The target is a PadR family transcriptional regulator from Acidimicrobiia.

Target sequence: MSVERSSQLLKGVLDMCLLAIIAEEPSYGYEMVRKLHERGLSLASEGSIYPLLSRLQRQDLIEGYLIASTEGPRRKYYRILPDGEERLAAWQTEWQELSNGVERVLDGGARVDG

Starting binder: SEELERAIAGTKHMLAKLRKKRAAVRSLIRQAGPGERKRRNALESVLQKVNFQISMYEEELEELEAQ

Backbone model:
């Protein structure tokens, strides 16, 4: 499979993945990328998620804020908003339906009978 | 609005930088010889990530320009 197919798949779900991570607890860019990588989504980087974070914030699904730190410069965190919770629930349902449909197609292939 | 125009300009600026980086990485890949497999593989990994970044910013630009 080409890298282009793999990246197109991720591009289609990355906003859902980010929203889910933020829904677990407020988070910031580096931490989100780390969590994505731990779950096998290694194409993501801070540079690639910022356009999505900007869009999610413009859509009022998440809210950015600065936290003062005794250990360095302030860090921009994101927390989920009520509309974001609703959007995430809808996206999870859509993903489940798509995923189930794809699995049924793939399982519909004949097994070699003995 | 000025905020929208600023966002569009910033996105275009990032795309220009990323496209220059992509060209540089492609050039390094072309220069890598047969005995440099690890270096070539590392450069291919960088190229994959840069291509993904460009794709994300291209989508952002399309969204902003549709406002």
């Amino acid at each position: 499979m080409s890298v282009e197919r793999s990246s197109q798949l991720l591009k289609g779900v990355l906003d859902m993945c980010l929203l889910a991570i933020i829904a677990e607890e407020p988070s910031y860019g580096y931490e989100m990328v780390r969590k994505l990588h731990e779950r096998g989504l290694s194409l993501a980087s801070e540079g690639s998620i910022y356009p999505l974070l900007s869009r999610l914030q413009r859509q009022d699904l998440i809210e950015g804020y600065l936290i003062a730190s005794t250990e360095g410069p302030r860090r921009k965190y994101y927390r989920i908003l009520p509309d974001g919770e609703e959007r995430l629930a809808a996206w999870q349902t859509e993903w489940q339906e798509l995923s189930n449909g794809v699995e049924r197609v793939l399982d519909g292939g004949a097994r070699v009978d003995g | 609005s000025e905020e929208l125009e600023r966002a569009i300009a910033g996105t275009k600026h990032m795309l220009a930088k990323l496209r220059k980086k992509r060209a540089a990485v492609r050039s390094l890949i072309r220069q890598a010889g047969p005995g440099e497999r690890k270096r070539r593989n590392a450069l291919e990994s960088v190229l994959q990530k840069v291509n993904f970044q460009i794709s994300m910013y291209e989508e952002e630009l399309e969204e902003l320009e549709a406002q």

All structures and binding effects here are computed rather than measured, so read each as a prediction.

Problem: What does M56R/E63P, in the binder's second helix, do to the starting design?

Solution: Predicted affinity decreases sharply, and no reliable pose emerges. Binder M56 had nestled against target K11, S48 and L52, while E63 paired with target R55. Arginine may be hard to bury, and proline may disrupt the helix. The start remains the parent, the best design so far.

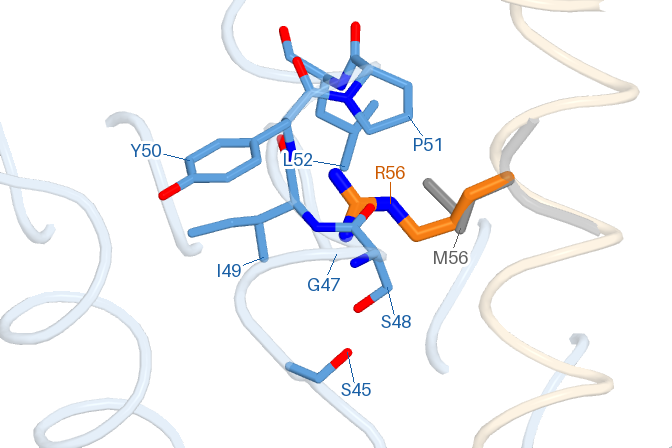
M56R overlaid on the parent's pose near target S48, P51 and L52, with the old side chain gray, the new orange and target residues blue. Only one of the repeated predictions is pictured each time, with dashes for its possible hydrogen bonds; the text follows the consensus of the predictions, so the two can differ.

Problem: How does A7E/Y57W, with a swap in each helix, compare?

Solution: It ranks better and becomes the parent. On the first helix, E7 forms a salt bridge to target R58, where alanine had no lasting contact. W57 keeps tyrosine's packing against target P51 and adds a hydrogen bond to the target's G47 backbone. Either gain could contribute.

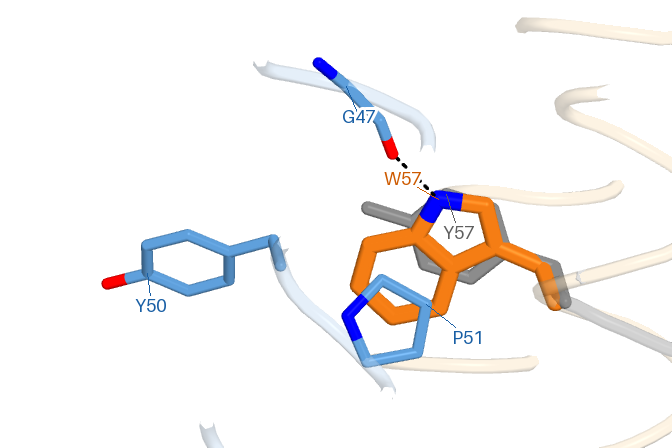
Y57W beside target G47, Y50 and P51.

Problem: What comes of N41R/S55L, both on the second helix?

Solution: Predicted binding is stronger, and both swaps carry forward. Binder position 41 has no steady contact either way. L55 trades serine's hydrogen bond to target K11 for packing along target S7, Q8 and K11, plausibly burying more surface. Binder Q53 also gains a hydrogen bond to target S45, and E59 a salt bridge to target K11.

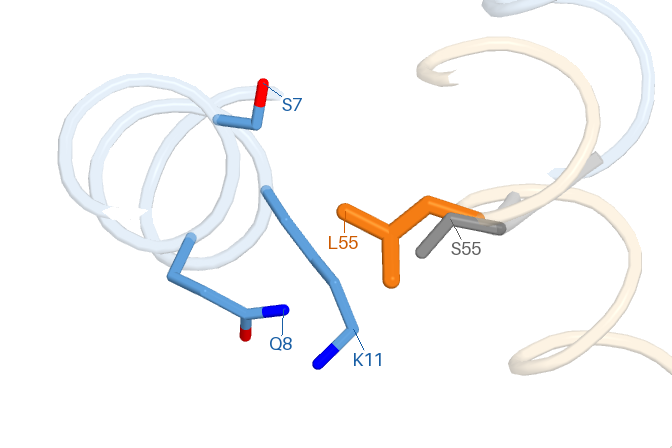
S55L with target S7, Q8 and K11.

Problem: How does the new parent respond to E7R/E63D?

Solution: The variant ranks far worse and cannot be placed with confidence. In the parent, E7 grazes target R58 and E63 rests against target R55. Arginine could repel the former, while the shorter aspartate may not reach the latter.

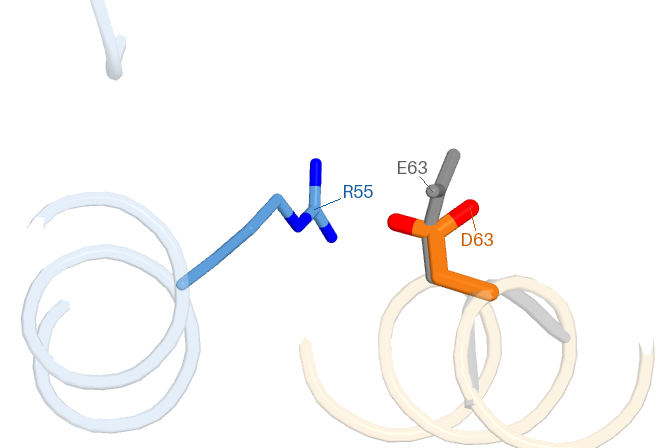
E63D overlaid on the parent's pose beside target R55.

Problem: What happens with K49M/W57F?

Solution: This pair is expected to reduce affinity. M49 packs against target S45, whereas lysine only brushed target S42 and L43. F57 still meets target P51 but lacks tryptophan's ring NH, and the lost hydrogen bond to target G47 is a plausible cost.

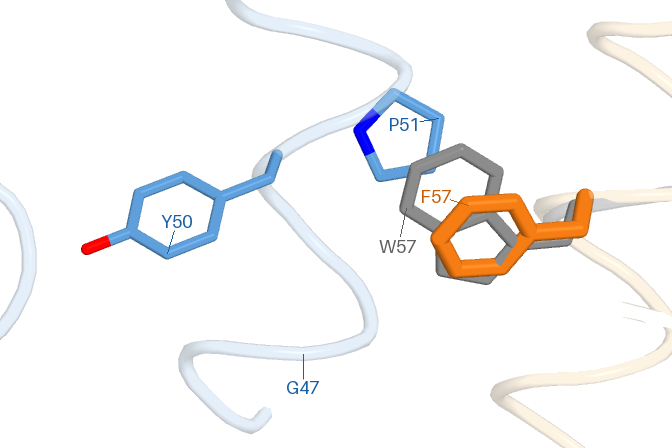
W57F near target G47, Y50 and P51.

Problem: Where does E7D/F52Y/E59A land?

Solution: Predicted binding is much weaker. Y52 retains most of phenylalanine's contacts and hydrogen bonds to the target's K11 backbone, but its hydroxyl may suit the greasy patch of target L10, L14 and L43 poorly. A59 gives up salt bridges to target K11 and R55, D7 makes no lasting contact, and binder Q53 loses its bond to target S45. The blame could be shared.

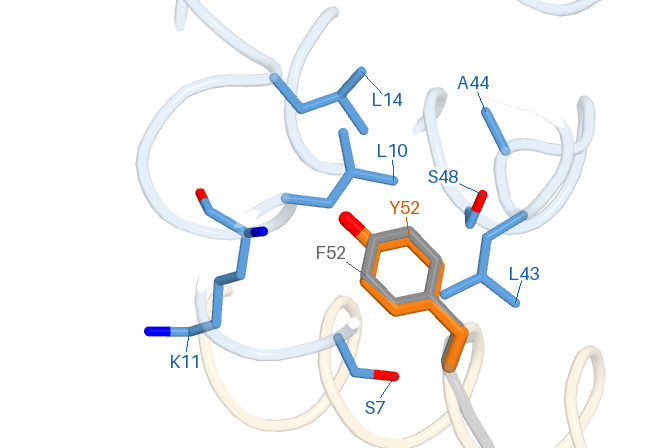
F52Y among target L10, K11, L14 and L43.

Problem: What is the effect of E7D/E63V/L64V?

Solution: Predicted affinity decreases greatly, and the pose shifts. Binder E63 and L64 had leaned on target R55 and R58 respectively, but none of the new residues holds a contact. The shorter side chains may fail to reach these arginines.

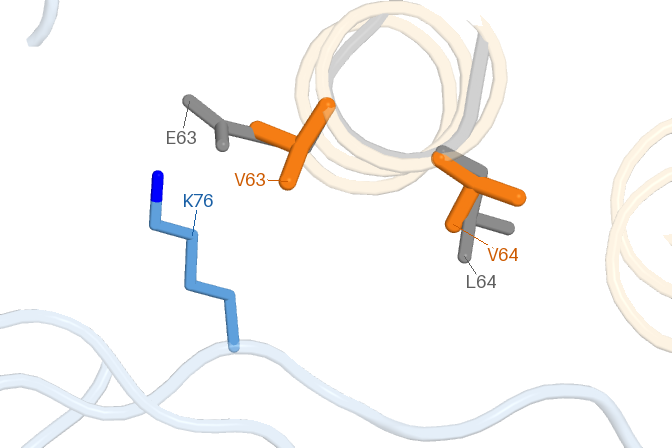
E63V/L64V near target K76, with the parent overlaid on the variant's pose.

Problem: How does K49W/L55V fare?

Solution: It ranks worse, although W49 hydrogen bonds to the target's S42 backbone and touches target L43. The smaller V55 keeps target K11 but loses S7 and Q8, suggesting that leucine's reach matters. The links from binder Q53 to target S45 and binder E59 to target K11 also lose their hydrogen bond and salt bridge, respectively.

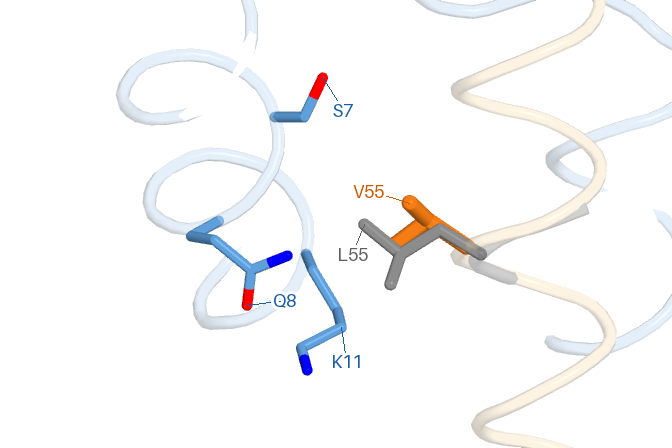
L55V beside target S7, Q8 and K11.

Problem: What about F52W/Q67M?

Solution: Predicted binding is far weaker, with no dependable pose. Binder F52 had fitted among target S7, L10, K11, L14, L43 and S48, while the terminal Q67 had no steady partner. The likeliest reading is that tryptophan is too large for this pocket.

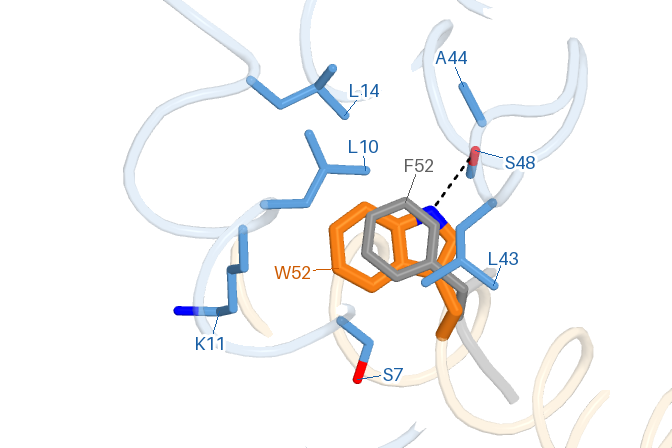
F52W among target L10, L14, L43 and S48.

Problem: How does E7A/Q53F change things?

Solution: It is expected to reduce affinity substantially. F53 still lies against target G47 and S48 but cannot hydrogen bond to target S45, and A7 loses a faint contact with target R58. A bulky nonpolar ring seems a poor match for the serines.

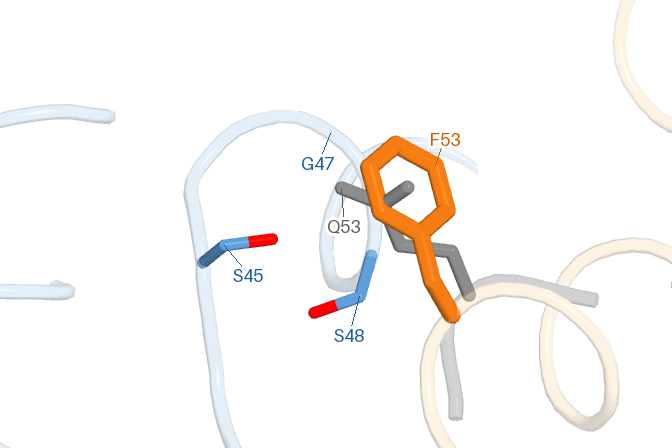
Q53F with target S45, G47 and S48.

Problem: What follows from Q53R/E60W/E63S?

Solution: The variant ranks far worse, and its placement is uncertain. The parent's Q53 bonds to target S45, E60 forms salt bridges with target R55 and R58, and E63 touches target R55. Removing both acids beside those arginines may be costly, though arginine at binder position 53 could also interfere.

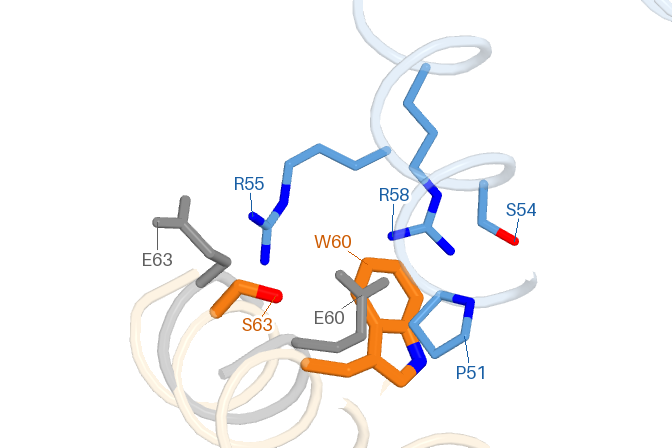
E60W/E63S near target P51, R55 and R58.

Problem: How does Q53T/M56I/E59N rank?

Solution: Predicted affinity increases, making this the parent. T53 preserves the hydrogen bond to target S45, and I56 keeps methionine's partners, target K11, S48 and L52. These less flexible side chains may do the same jobs at a lower cost in lost motion.

N59 still touches target K11 but forfeits glutamate's salt bridges. Target R58 now pairs with binder E7 instead of E60, which gains packing against target L52, while binder E63 leaves target R55. No single swap can claim the credit.

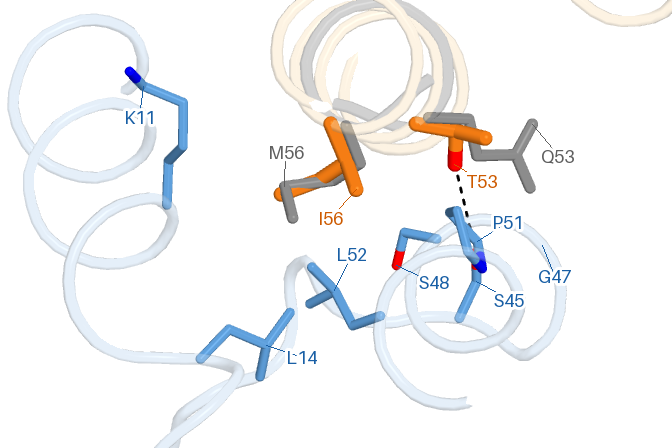
Q53T/M56I with target K11, S45, S48 and L52.

Problem: What does T53H/N59S do to this parent?

Solution: Predicted binding becomes much weaker. H53 hydrogen bonds to the target's G47 backbone instead of S45, and S59 only skims target K11 and R55. Binder I56 gains target P51 and E60 regains its bridge to target R58, but E7 and E60 both lose packing. The larger histidine may alter how the helix sits.

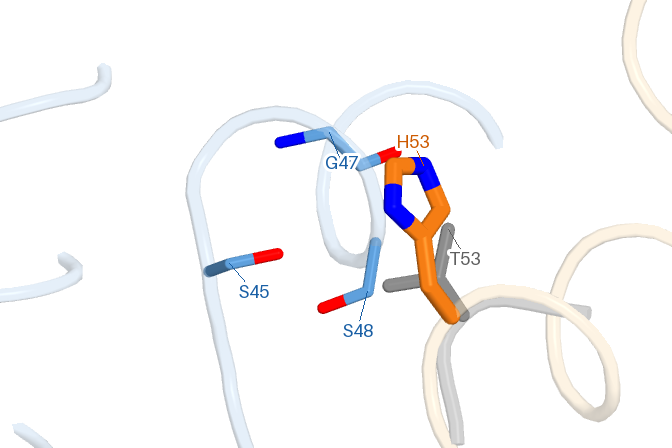
T53H beside target S45, G47 and S48.

Problem: What is the result of F52L/I56R/E60A?

Solution: Predicted affinity decreases steeply, leaving no trustworthy pose. The swaps remove the ring from the target's L10/L14/L43 pocket, put a charge near target L52 and delete the acid paired with target R55. Any of these could hurt.

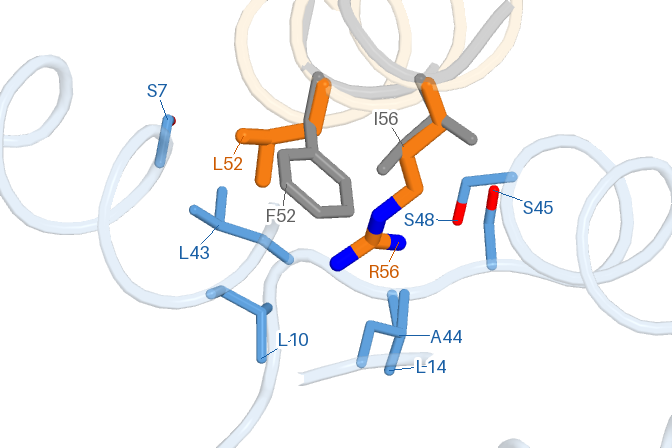
F52L/I56R overlaid on the parent's pose near target L10, L14, L43 and S48.

Problem: And E7K/F52Y/L64F?

Solution: It ranks far worse, with its binding geometry unresolved. K7 reverses the charge that paired with target R58, a residue that binder L64 only grazed. Tyrosine at binder position 52 again accompanies a large drop, though it is never tested alone.

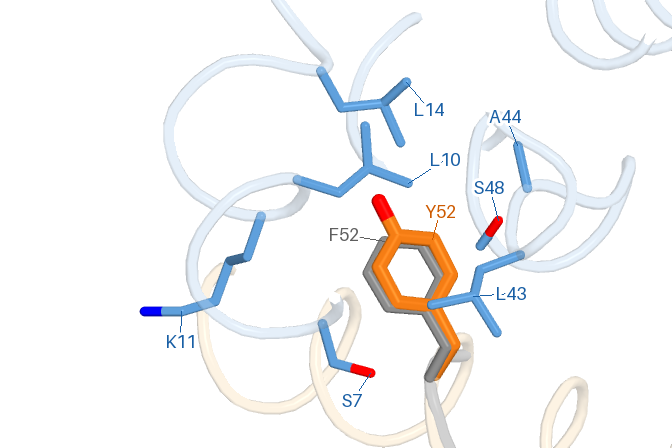
F52Y overlaid on the parent's pose among target L10, K11, L14 and L43.

Problem: How does K49H/E60Y perform?

Solution: These swaps are expected to reduce affinity greatly. Y60 lies against target P51 and R58 but loses the salt bridge to target R55, and binder E7 loses its packing. Binder H49 bonds to the target's S42 backbone and E63 picks up the bridge to target R55, yet these gains apparently cannot replace glutamate at position 60.

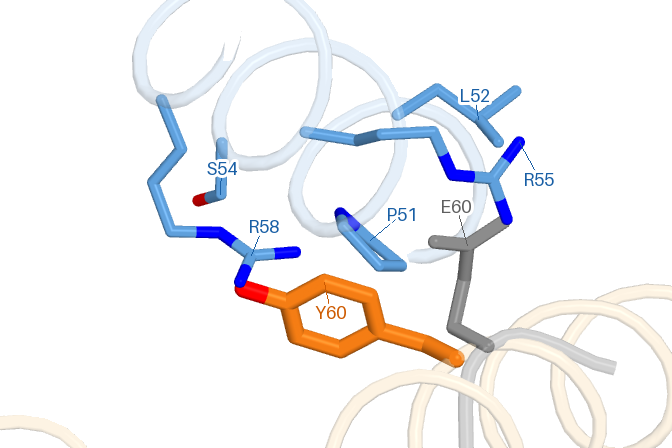
E60Y with target P51, L52, R55 and R58.

Problem: What does Q48E/N59S bring?

Solution: Predicted affinity is essentially unchanged, so the parent stays. E48 touches target V3 as glutamine did, while S59 loosens the contact with target K11. Tolerance of N59S here suggests that histidine was the main trouble in T53H/N59S.

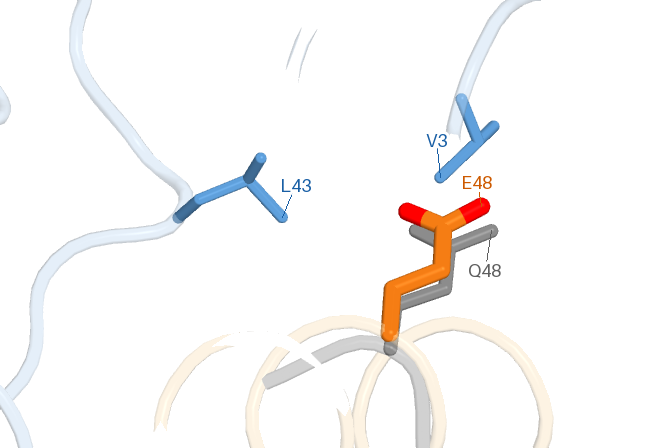
Q48E near target V3 and L43.

Problem: Where does K49M/E60D stand?

Solution: Predicted binding is far weaker, and no convincing pose appears. The parent's K49 merely brushes the target, whereas E60 lies along target P51 and L52 and pairs with target R55. Aspartate keeps the charge but is a carbon shorter, so reach may matter, although K49M also appeared in an earlier losing variant.

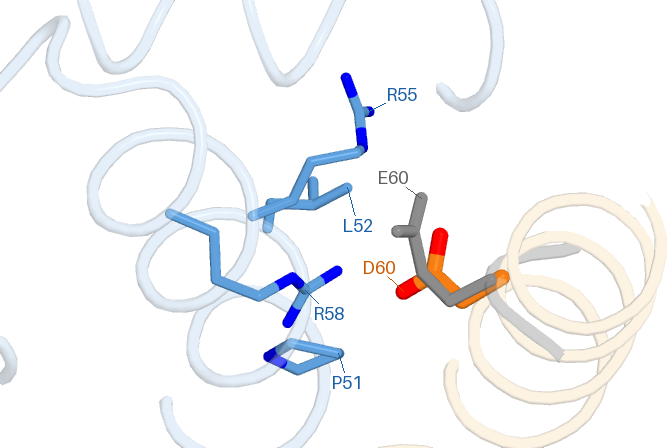
E60D overlaid on the parent's pose near target P51, L52, R55 and R58.

The best design carries A7E/N41R/Q53T/S55L/M56I/Y57W/E59N. It ranks far better than the start and has a confidently predicted interface.

Final binder: SEELEREIAGTKHMLAKLRKKRAAVRSLIRQAGPGERKRRRALESVLQKVNFTILIWENELEELEAQ

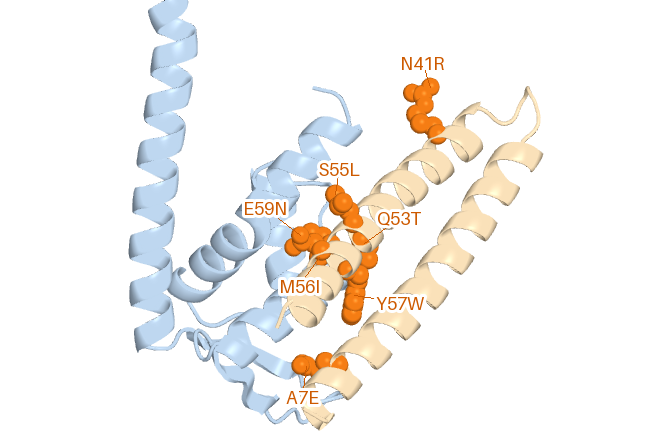
The final complex, with the target pale blue, the binder pale orange and side chains that differ from the start as orange spheres.

Against this target, the predictions favor a hydrophobic core on the binder's second helix. Phenylalanine at 52 fills the pocket of target L10, L14 and L43, leucine at 55 reaches target S7 and K11, and isoleucine or methionine at 56 covers target K11, S48 and L52. Alongside, threonine or glutamine at 53 bonds to target S45, while tryptophan at 57 bonds to the target's G47 backbone and rests on target Y50 and P51.

They also favor glutamates at binder positions 60 and 7, facing target R55 and R58. Binder positions 48 and 59 appear more accepting of polar alternatives, and 59 need not be charged.

Because the swaps came in groups, what to avoid is an inference. The predictions discourage replacing the binder's F52 or E60, placing rings or arginine at 53, putting positive charge at 7 or 56, shortening L55, removing the hydrogen bond donor at 57, and introducing proline or shorter side chains around 63 and 64.